# Changing an antibody Fv against a DUF1737 protein

The surface this antibody covers is the outer face of a helix, the strand beside it, a nearby loop and the end of the target chain. Lysines and arginines are plentiful there, mixed with a few acidic and nonpolar side chains. The target is a DUF1737 domain-containing protein from Paracoccus, possibly one domain of it.

Target sequence: MPVIYRLLTEDDTAAFCHKVSLALSRGWVLHGSPSIAFDSARGVMRCAQAVTKEVAADYTPDMKLGEQ

Starting Fv: VH: QVQLVESGGGVVKPGGSLRVSCVVSGFSVNTYIMHWVRQAPGKGLEWVSSIISEIGLLNYAESVKGRFTISRDNAKNSLYLQMNSLRAEDTAVYYCARAESGDEDDQGLDPWGQGTLVTVSS VL: QAVVTQPPSVSGAPGQRVIISCTGSGSYSLGGIDVHWYQQLPGTAPKLLIYGNDERLSGVPDRFSGSKSGTSASLAITGLQAEDEADYYCQSKENSFIVVFGGGTKLTVL

Predicted starting complex, target first:
């Protein structure tokens, strides 16, 4: 089964948690530990979480990642 | 064919209540982010509310928080906006619109309904 | 507080090129944030034209183009036609679930 990858990012607020929860509800799986960094241009902390998903068809760059 | 149709607009006095509806065909309201966006006469677009049914998340603009309630009915494939304690500044055309996802593949709002007019007047 | 600014109006003659800008206001920056563009013809609902800064929606003429440079986004319309006379909105976001519209730009074709 091919595996596709996505890096979820959001400001360090409840919105990040909601974004990850939404991906989990759609069958994505957490990959690795979350990361956090300061965005000096916007003055906020940014969070990131890698997720992966097994899909039935080969990856195609012509389709959106959330629809593969 | 994807279609959104708003209804339920009308004239209401300040302090009154009104519910607007958006009937959706061609996709499920459960699997997209659904938005309400309004436009006062002669003014720009103002985001009002969104619902992410898959995780039960509801969001509101500060100007409507505590007065408006977004909801949906899966069986009728419909989106609702219950508007209470209406004020003159709530007068607007209310649009429903669909967003693909809350993840990194943000693709804007598409499609939009044609809107329903709410007038708050003494 | 996420606030996005557009010029209130722009104008051009048929065949000319116009550019509509979209920038964050105050401490809000569009850096790393995708911008979308909508056309609203008089008396109609908004219609998505450009998403993800520069991707044209199917059926949108190639004389419409979007771009983003760091913290500023732009919609360019070349070969201006009378039918392009409309209001144009850029849209950013406060987060993945909450969107923010610019104030809109009225395009007049002279």
């Amino acid at each position: 089964m091919p595996v596709i990858y996505r890096l979820l990012t959001e400001d360090d607020t409840a919105a990040f948690c909601h974004k990850v929860s939404l991906a989990l509800s759609r069958g994505w799986v957490l990959h690795g530990s979350p990361s956090i960094a300061f965005d000096s241009a916007r003055g906020v902390m940014r969070c990131a979480q890698a997720v992966t998903k097994e899909v039935a068809a080969d990856y195609t760059p012509d389709m959106k990642l959330g629809e593969q | 064919q994807v279609q959104l149709v708003e209804s339920g607009g009308g004239v209401v006095k300040p302090g009154g209540s009104l519910r607007v509806s958006c009937v959706v065909s061609g996709f499920s309201v459960n699997t997209y982010i659904m938005h309400w966006v309004r436009q006062a006469p002669g003014k720009g677009l103002e985001w009002v509310s969104s619902i992410i049914s898959e995780i039960g998340l509801l969001n509101y603009a500060e100007s409507v928080k505590g007065r408006f309630t977004i909801s949906r009915d899966n069986a009728k494939n419909s989106l609702y906006l219950q508007m209470n304690s209406l004020r003159a500044e709530d007068t607007a055309v209310y649009y429903c619109a669909r967003a693909e996802s809350g993840d990194e593949d943000d693709q804007g709002l598409d499609p939009w309904g044609q809107g329903t007019l709410v007038t708050v007047s003494s | 507080q996420a606030v996005v600014t557009q010029p209130p109006s722009v104008s051009g003659a048929p065949g000319q090129r116009v550019i509509i800008s979209c920038t964050g206001s105050g401490s809000y920056s569009l850096g790393g944030i995708d911008v979308h563009w909508y056309q609203q013809l008089p008396g109609t609902a908004p219609k998505l034209l450009i998403y993800g800064n520069d991707e044209r929606l199917s059926g949108v003429p190639d004389r419409f183009s979007g771009s983003k440079s760091g913290t500023s986004a732009s919609l360019a319309i070349t070969g201006l036609q009378a039918e392009d006379e409309a209001d144009y909105y850029c849209q950013s976001k406060e987060n993945s679930f909450i969107v923010v519209f610019g104030g809109g730009t009225k395009l007049t074709v002279l």

Every structure and effect on binding described here comes from a prediction model, not from measurement. Numbering is sequential along each chain rather than by an antibody scheme. Binder residues carry HC (heavy chain) or LC (light chain), and all others belong to the target. Each candidate is compared with the parent sequence, the best design up to that point.

## HC T31V and HC I55V

HC Thr31, in CDR-H1, grazes target Arg26, while HC Ile55, in CDR-H2, rests on His18, Ser21 and Leu22 of the helix. This candidate is a poorer predicted binder. It has no reliable pose, so its contacts cannot be read. Valine is one carbon smaller than isoleucine and may cover the helix less well, though the lost threonine hydroxyl could also matter.

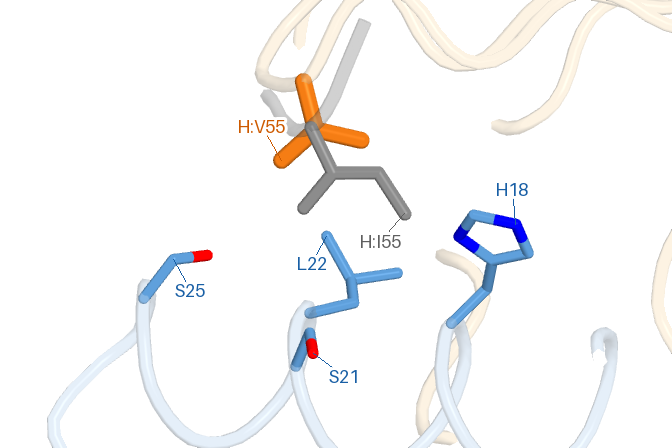
HC I55V beside target His18, Ser21, Leu22 and Ser25, with the old side chain gray, the new one orange and target residues blue. The close-ups each come from a single predicted structure, whose polar contacts are dashed; the description keeps to bonds found in a majority of the models.

## HC I55V and LC F97L

The same shortening of HC Ile55 is paired with a change at LC Phe97, whose ring lies against Ala15, His18 and Lys19 from CDR-L3. The predicted effect is negative, and again no pose is trustworthy. Both changes remove nonpolar surface facing the helix. HC I55V is common to both candidates so far, which makes it a suspect without isolating it.

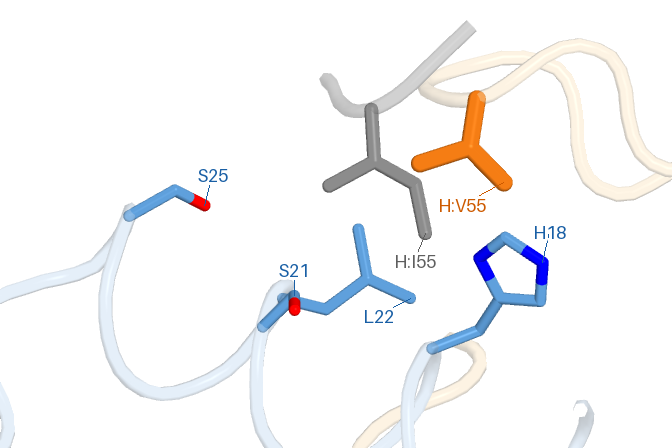
HC I55V with target His18, Ser21, Leu22 and Ser25.

## HC E104D and LC I33K

HC Glu104, in CDR-H3, forms a salt bridge with Lys19, and LC Ile33, in CDR-L1, leans on Arg42. Predicted binding is essentially unchanged, so the parent sequence stays. The shorter HC Asp104 only brushes Leu7, Leu8, Thr9 and Lys19, and LC Lys33 puts a positive charge near Arg42. Both look like losses, and the contacts do not explain the tolerance.

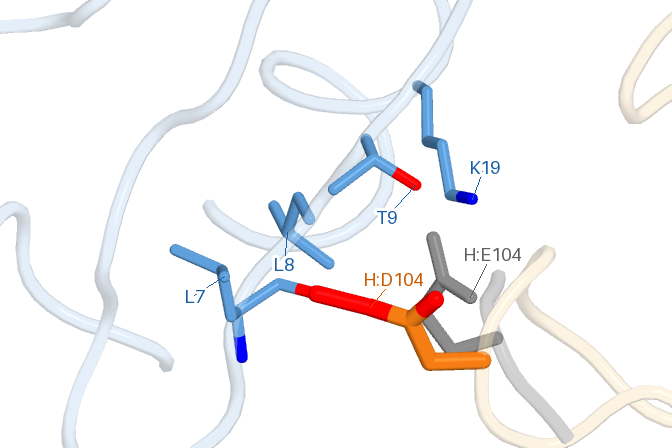
HC E104D with target Leu7, Leu8, Thr9 and Lys19.

## HC I52V and LC L30I

HC Ile52, in CDR-H2, sits against Leu22, whereas LC Leu30 makes no lasting contact. The modelled interface improves, and both changes enter the parent sequence. HC Val52 still meets Leu22, and LC Ile30 stays clear of the target. A subtle adjustment of fit or loop shape is possible, but the contacts reveal no cause.

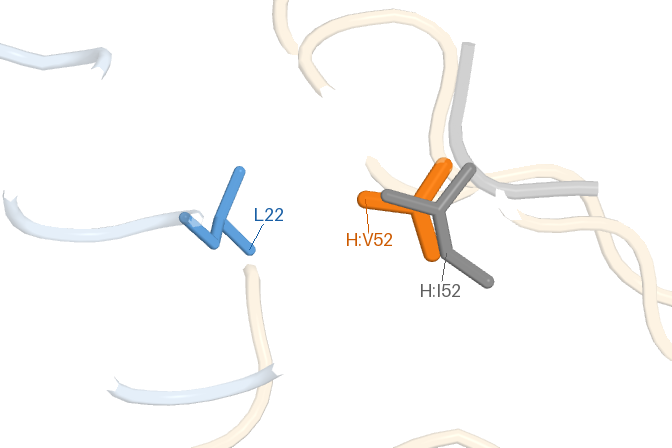
HC I52V with target Leu22.

## HC G102R and HC G108S

Both glycines lie in CDR-H3. The backbone of HC Gly102 hydrogen-bonds to Lys19, and HC Gly108 has no regular partner. The pair is computed to be favorable and is carried forward.

The pose shifts. HC Arg102 now bonds through its backbone to Arg26, despite their like charges, while HC Ser108 remains out of contact. HC Asp103 gains contacts with Lys64 and Gly66, and HC Glu100 no longer crowds the similarly charged Glu67. Replacing two flexible glycines may settle the loop into a better arrangement, although neither change can be credited alone.

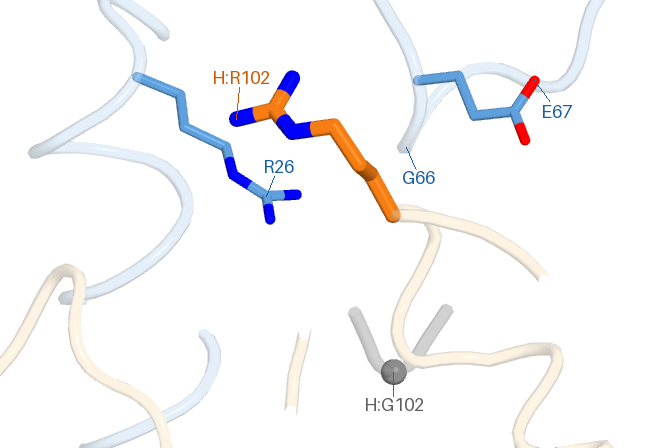
HC G102R with target Arg26, Gly66 and Glu67, the old binder overlaid on the new pose.

## HC I55N and HC L57N

In the current pose, HC Ile55 covers His18 and Leu22, and its neighbor HC Leu57 also lies on His18. With two asparagines, the modelled interface deteriorates sharply. HC Asn55 leaves the target, HC Asn57 hardly reaches His18, and HC Glu54 loses its salt bridge to Arg26. Small polar amides probably cannot replace hydrocarbon on this part of the helix.

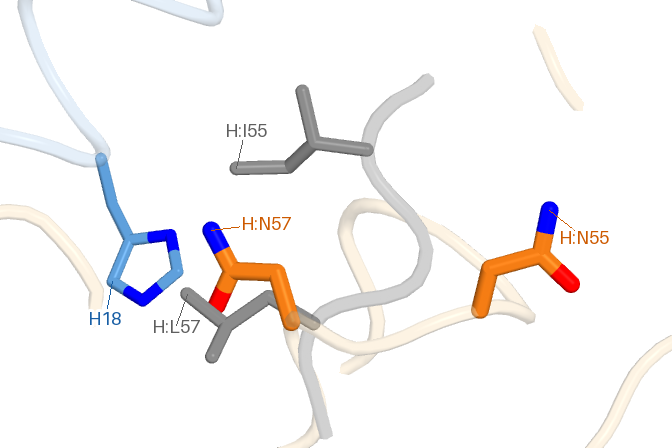
HC I55N and HC L57N with target His18, the old binder overlaid on the new pose.

## HC E100P and HC D103Q

HC Glu100 pairs with Lys64. HC Asp103 pairs with Arg6, touches Lys64 and Gly66, and hydrogen-bonds to the Gly66 backbone. These changes are expected to hurt. HC Pro100 has no stable contact, and HC Gln103 keeps the Gly66 bond and touches Arg6 but cannot form a salt bridge. Removing two negative charges from a basic surface is the likely cost.

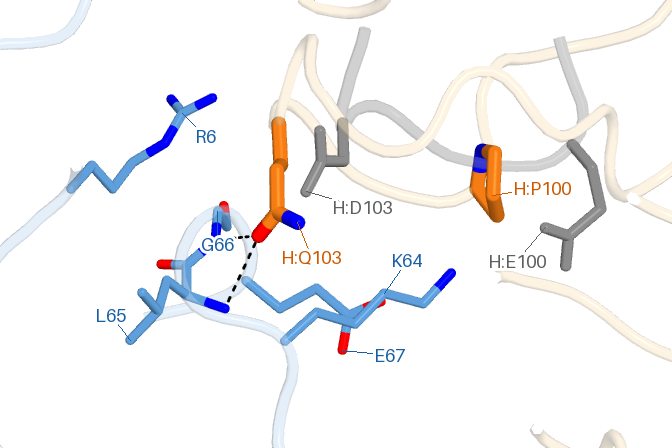
HC D103Q and HC E100P with target Arg6, Lys64, Leu65, Gly66 and Glu67.

## HC D105G and LC S96M

HC Asp105 forms salt bridges with both Arg6 and Lys19. LC Ser96, in CDR-L3, hydrogen-bonds to Glu10 and Lys19, with a further backbone bond to Glu10. The result is a poorer predicted binder. HC Gly105 loses both bridges, while LC Met96 keeps the backbone bond and lies against Lys19 and Leu22. That packing apparently does not repay the lost polar interactions.

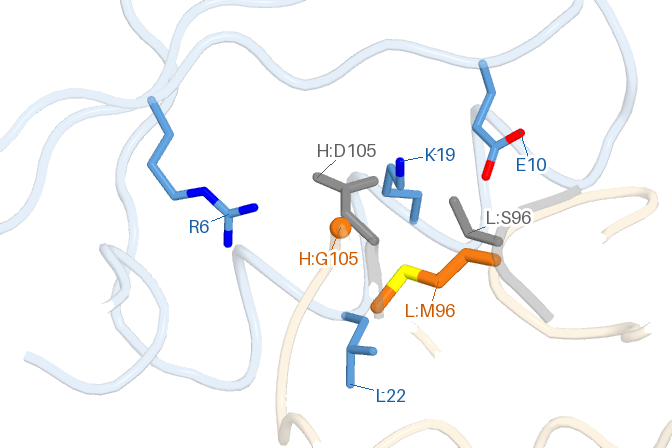
LC S96M and HC D105G with target Arg6, Glu10, Lys19 and Leu22.

## HC D103Y and LC S29D

HC Asp103 links Arg6 to the region around Gly66, and LC Ser29, in CDR-L1, just reaches Arg42. The predicted effect is strongly negative. LC Asp29 rests against Arg42, but HC Tyr103 holds no contact, and HC Glu104 loses Lys19, Leu22 and the Arg26 salt bridge it has in the parent sequence. A bulky, neutral ring may unseat this stretch of CDR-H3.

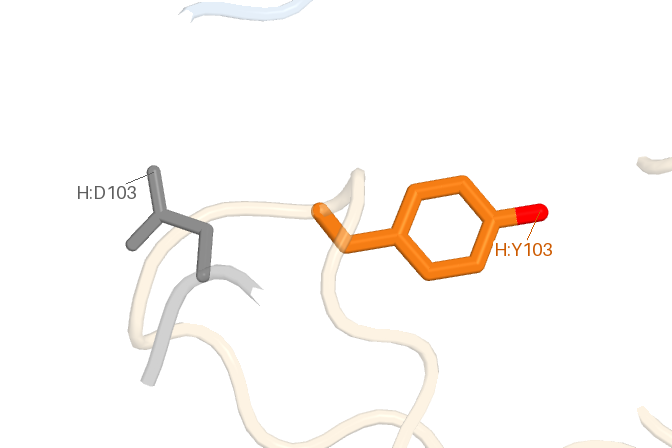
HC D103Y, the old binder overlaid on the new pose, with no target residue near enough to draw.

## HC D103S and HC E104S

Both acids pair with Arg6. HC Asp103 also meets Lys64 and Gly66, while HC Glu104 bridges to Arg26 and lies along Lys19 and Leu22. The double serine is computed to be unfavorable. HC Ser103 loses touch, HC Ser104 bonds only to the Leu7 backbone, and even HC Asp105 lets go of Arg6. The acids seem to work as a cluster that hydroxyls cannot replace.

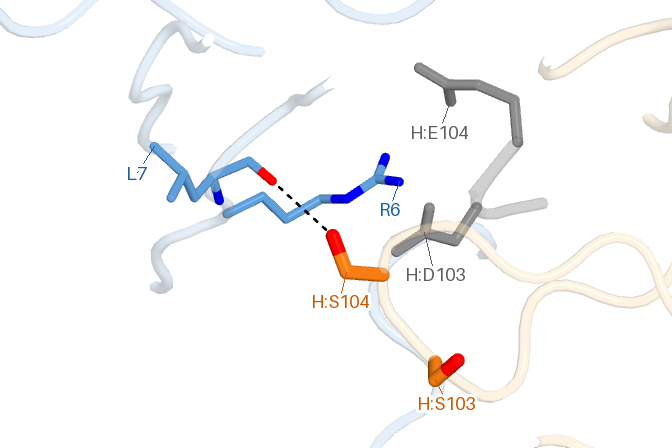
HC E104S and HC D103S with target Arg6 and Leu7, the old binder overlaid on the new pose.

## LC N95M and LC F97Q

LC Asn95 touches Ala15, and LC Phe97 now spreads over His18, Lys19 and Leu22. This candidate is a much poorer predicted binder. LC Met95 keeps the Ala15 contact, but LC Gln97 makes no consistent contact, and LC Ser96 loses Lys19. The missing ring is the likelier cause, since a flexible amide offers no broad nonpolar face to the helix.

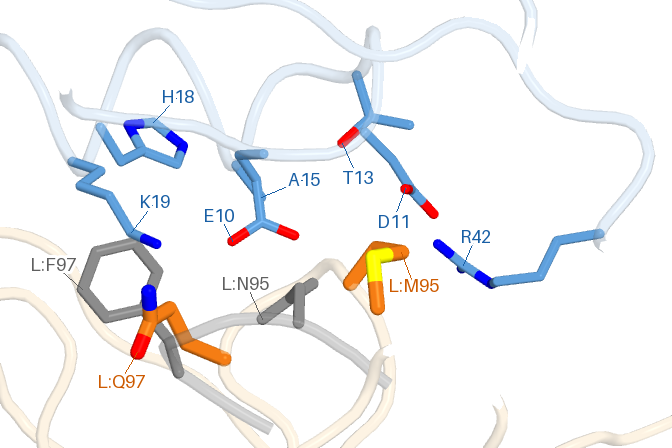
LC F97Q and LC N95M with target Glu10, Asp11, Thr13, Ala15, His18, Lys19 and Arg42.

## HC R102K and LC S27D

HC Arg102 bonds to Arg26 through its backbone, with the two positive charges close together. LC Ser27, in CDR-L1, is out of contact. The predicted effect is neutral, and the parent sequence is retained. HC Lys102 preserves the bond, as a backbone interaction allows, and LC Asp27 stays away from the target.

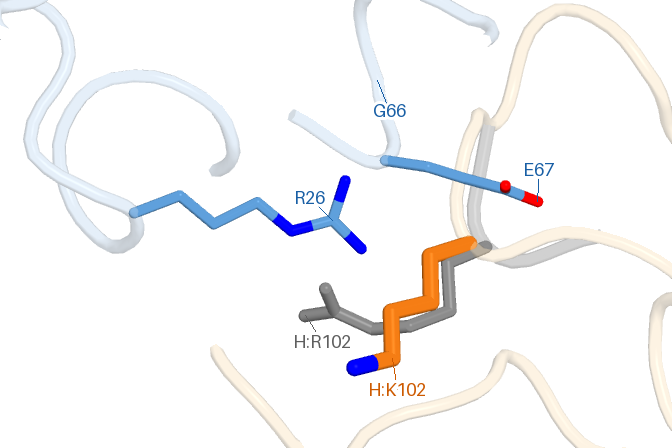
HC R102K with target Arg26, Gly66 and Glu67.

## HC R102D and LC G31K

Here the charge of HC Arg102, next to Arg26, is reversed, and LC Gly31, which skims Arg42, becomes lysine. The modelled interface deteriorates. HC Asp102 keeps the backbone bond and gains a salt bridge with Arg26, while LC Lys31 meets Ala41. However, HC Asp103 loses Gly66, LC Phe97 loses Leu22, and HC Glu100 again approaches Glu67. The new bridge may be outweighed by these disturbances.

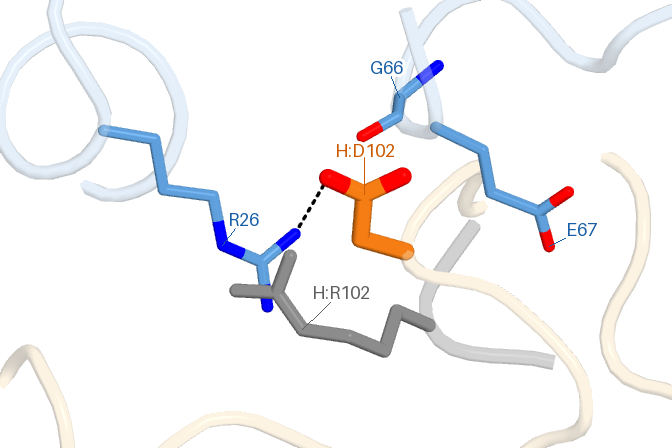
HC R102D with target Arg26, Gly66 and Glu67.

## HC S101H and LC S96T

HC Ser101 hydrogen-bonds to Glu67, and LC Ser96 to Glu10 and Lys19. The larger side chains are expected to hurt. HC His101 only grazes Arg26 and Glu67, and LC Thr96 keeps its Glu10 bonds but loses the one to Lys19. HC Asp103 also parts from Gly66. Serine's compact hydroxyl may suit either site or both.

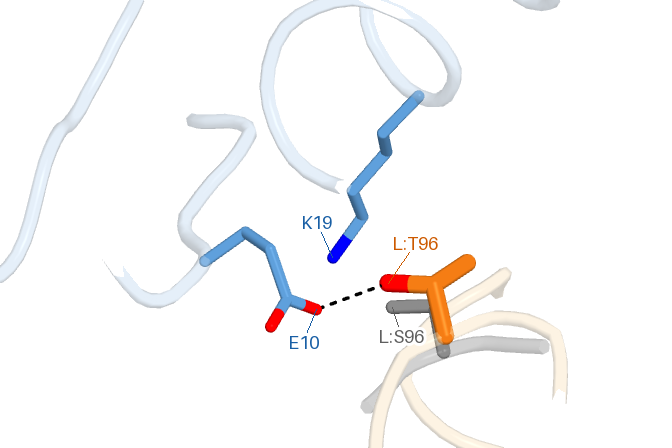
LC S96T with target Glu10 and Lys19.

## HC I55L and HC D105Y

HC Ile55 lies on His18 and Leu22, while HC Asp105 bridges Arg6 and Lys19. This combination is computed to be unfavorable. HC Leu55 keeps both contacts and adds Ser21. HC Tyr105 rests on Arg6, Leu8 and Lys19 and bonds to the backbone of Leu7 and Thr9. Yet both salt bridges are gone, as with glycine, suggesting that charge matters more here than extra contact.

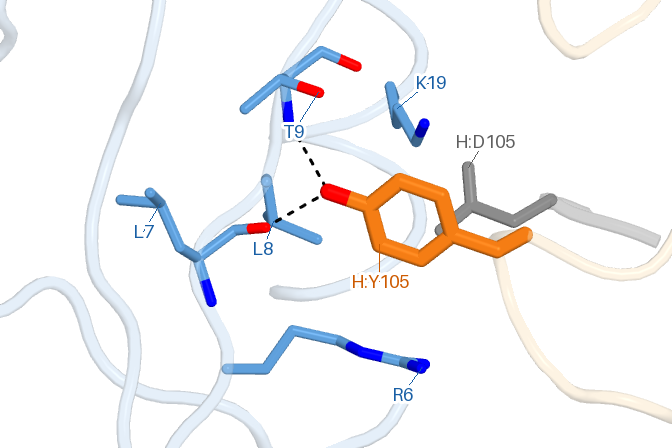
HC D105Y with target Arg6, Leu7, Leu8, Thr9 and Lys19.

## HC V52I and HC I55Q

HC Val52, on Leu22, returns to isoleucine, and HC Ile55, on His18 and Leu22, becomes glutamine. The predicted effect is negative and large. HC Ile52 still meets Leu22, but HC Gln55 merely brushes Leu22 and Ser25. This echoes the asparagine result and points to a need for nonpolar packing, though the reversion may contribute.

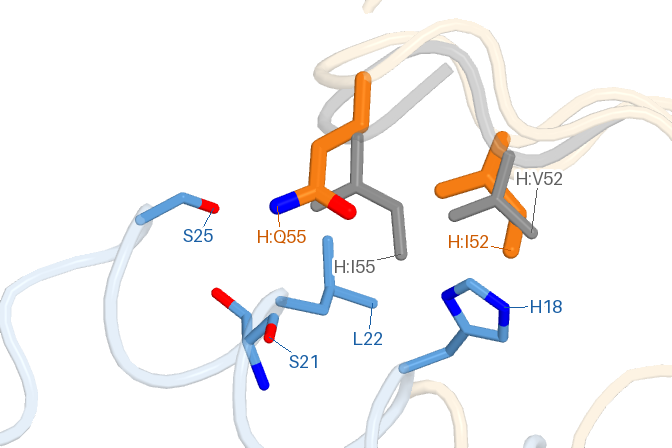
HC I55Q and HC V52I with target His18, Ser21, Leu22 and Ser25.

## HC A99P and LC S29R

HC Ala99, at the start of CDR-H3, has no lasting contact, and LC Ser29 lies at the edge of Arg42. The changes are expected to help, and both join the parent sequence. HC Pro99 stays off the target, LC Arg29 lies against Arg42, and HC Arg102 gains a bond to the Glu67 backbone, although HC Glu100 loses its Lys64 bridge. Proline may stiffen the loop, and arginines can stack despite their charge. Either could account for the gain.

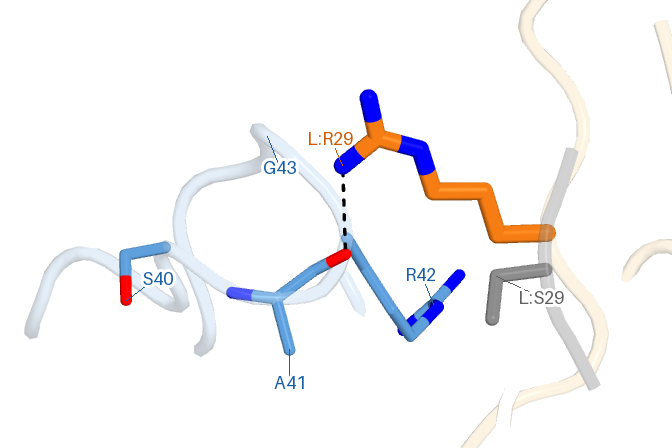
LC S29R with target Ser40, Ala41, Arg42 and Gly43.

## HC R102Y and LC I33P

HC Arg102 bonds to Arg26 and the Glu67 backbone, while LC Ile33 no longer contacts the target. The candidate is a poorer predicted binder. HC Tyr102 keeps both bonds and adds packing on Gly66 and Glu67, and LC Pro33 makes no contact. These contacts do not explain the decline, though proline might distort CDR-L1.

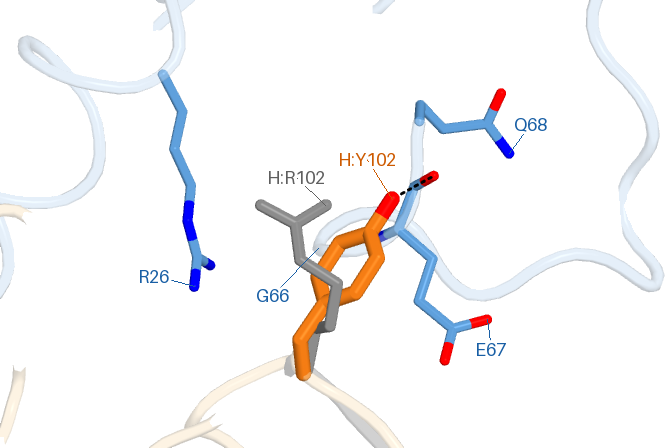
HC R102Y with target Arg26, Gly66, Glu67 and Gln68.

## The final design

The best design carries HC I52V, HC A99P, HC G102R, HC G108S, LC S29R and LC L30I. It is a far better predicted binder than the start, and its interface is modelled with confidence.

Final Fv: VH: QVQLVESGGGVVKPGGSLRVSCVVSGFSVNTYIMHWVRQAPGKGLEWVSSIVSEIGLLNYAESVKGRFTISRDNAKNSLYLQMNSLRAEDTAVYYCARPESRDEDDQSLDPWGQGTLVTVSS VL: QAVVTQPPSVSGAPGQRVIISCTGSGSYRIGGIDVHWYQQLPGTAPKLLIYGNDERLSGVPDRFSGSKSGTSASLAITGLQAEDEADYYCQSKENSFIVVFGGGTKLTVL

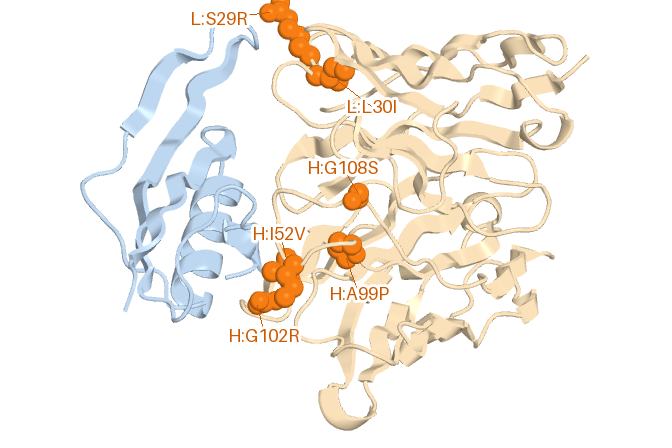
The whole final complex, with the target pale blue, the binder pale orange and the side chains that differ from the start as orange spheres.

## What this target wants from a binder

Because the changes come in pairs, preferences at single positions are inferences. On the helix, the predictions favor nonpolar cover for His18 and Leu22, supplied by HC Val52, HC Ile55, HC Leu57 and LC Phe97. Every candidate with an amide at HC 55, HC 57 or LC 97 is a much poorer predicted binder.

Around Arg6, Lys19 and Arg26, they favor acids: HC Glu54, HC Asp103, HC Glu104 and HC Asp105, with HC Asp106 meeting Lys64 in the final model. Small hydroxyls suit HC 101, facing Glu67, and LC 96, facing Glu10 and Lys19. HC 102 accepts arginine or lysine, and LC Arg29 can lie against Arg42.

The predictions argue against shrinking the nonpolar side chains at HC 55 and LC 97 or making them polar, neutralizing HC 103 to 105, and enlarging the two serines. They also caution against trusting a new contact by itself, since even an added salt bridge can accompany a poorer modelled interface.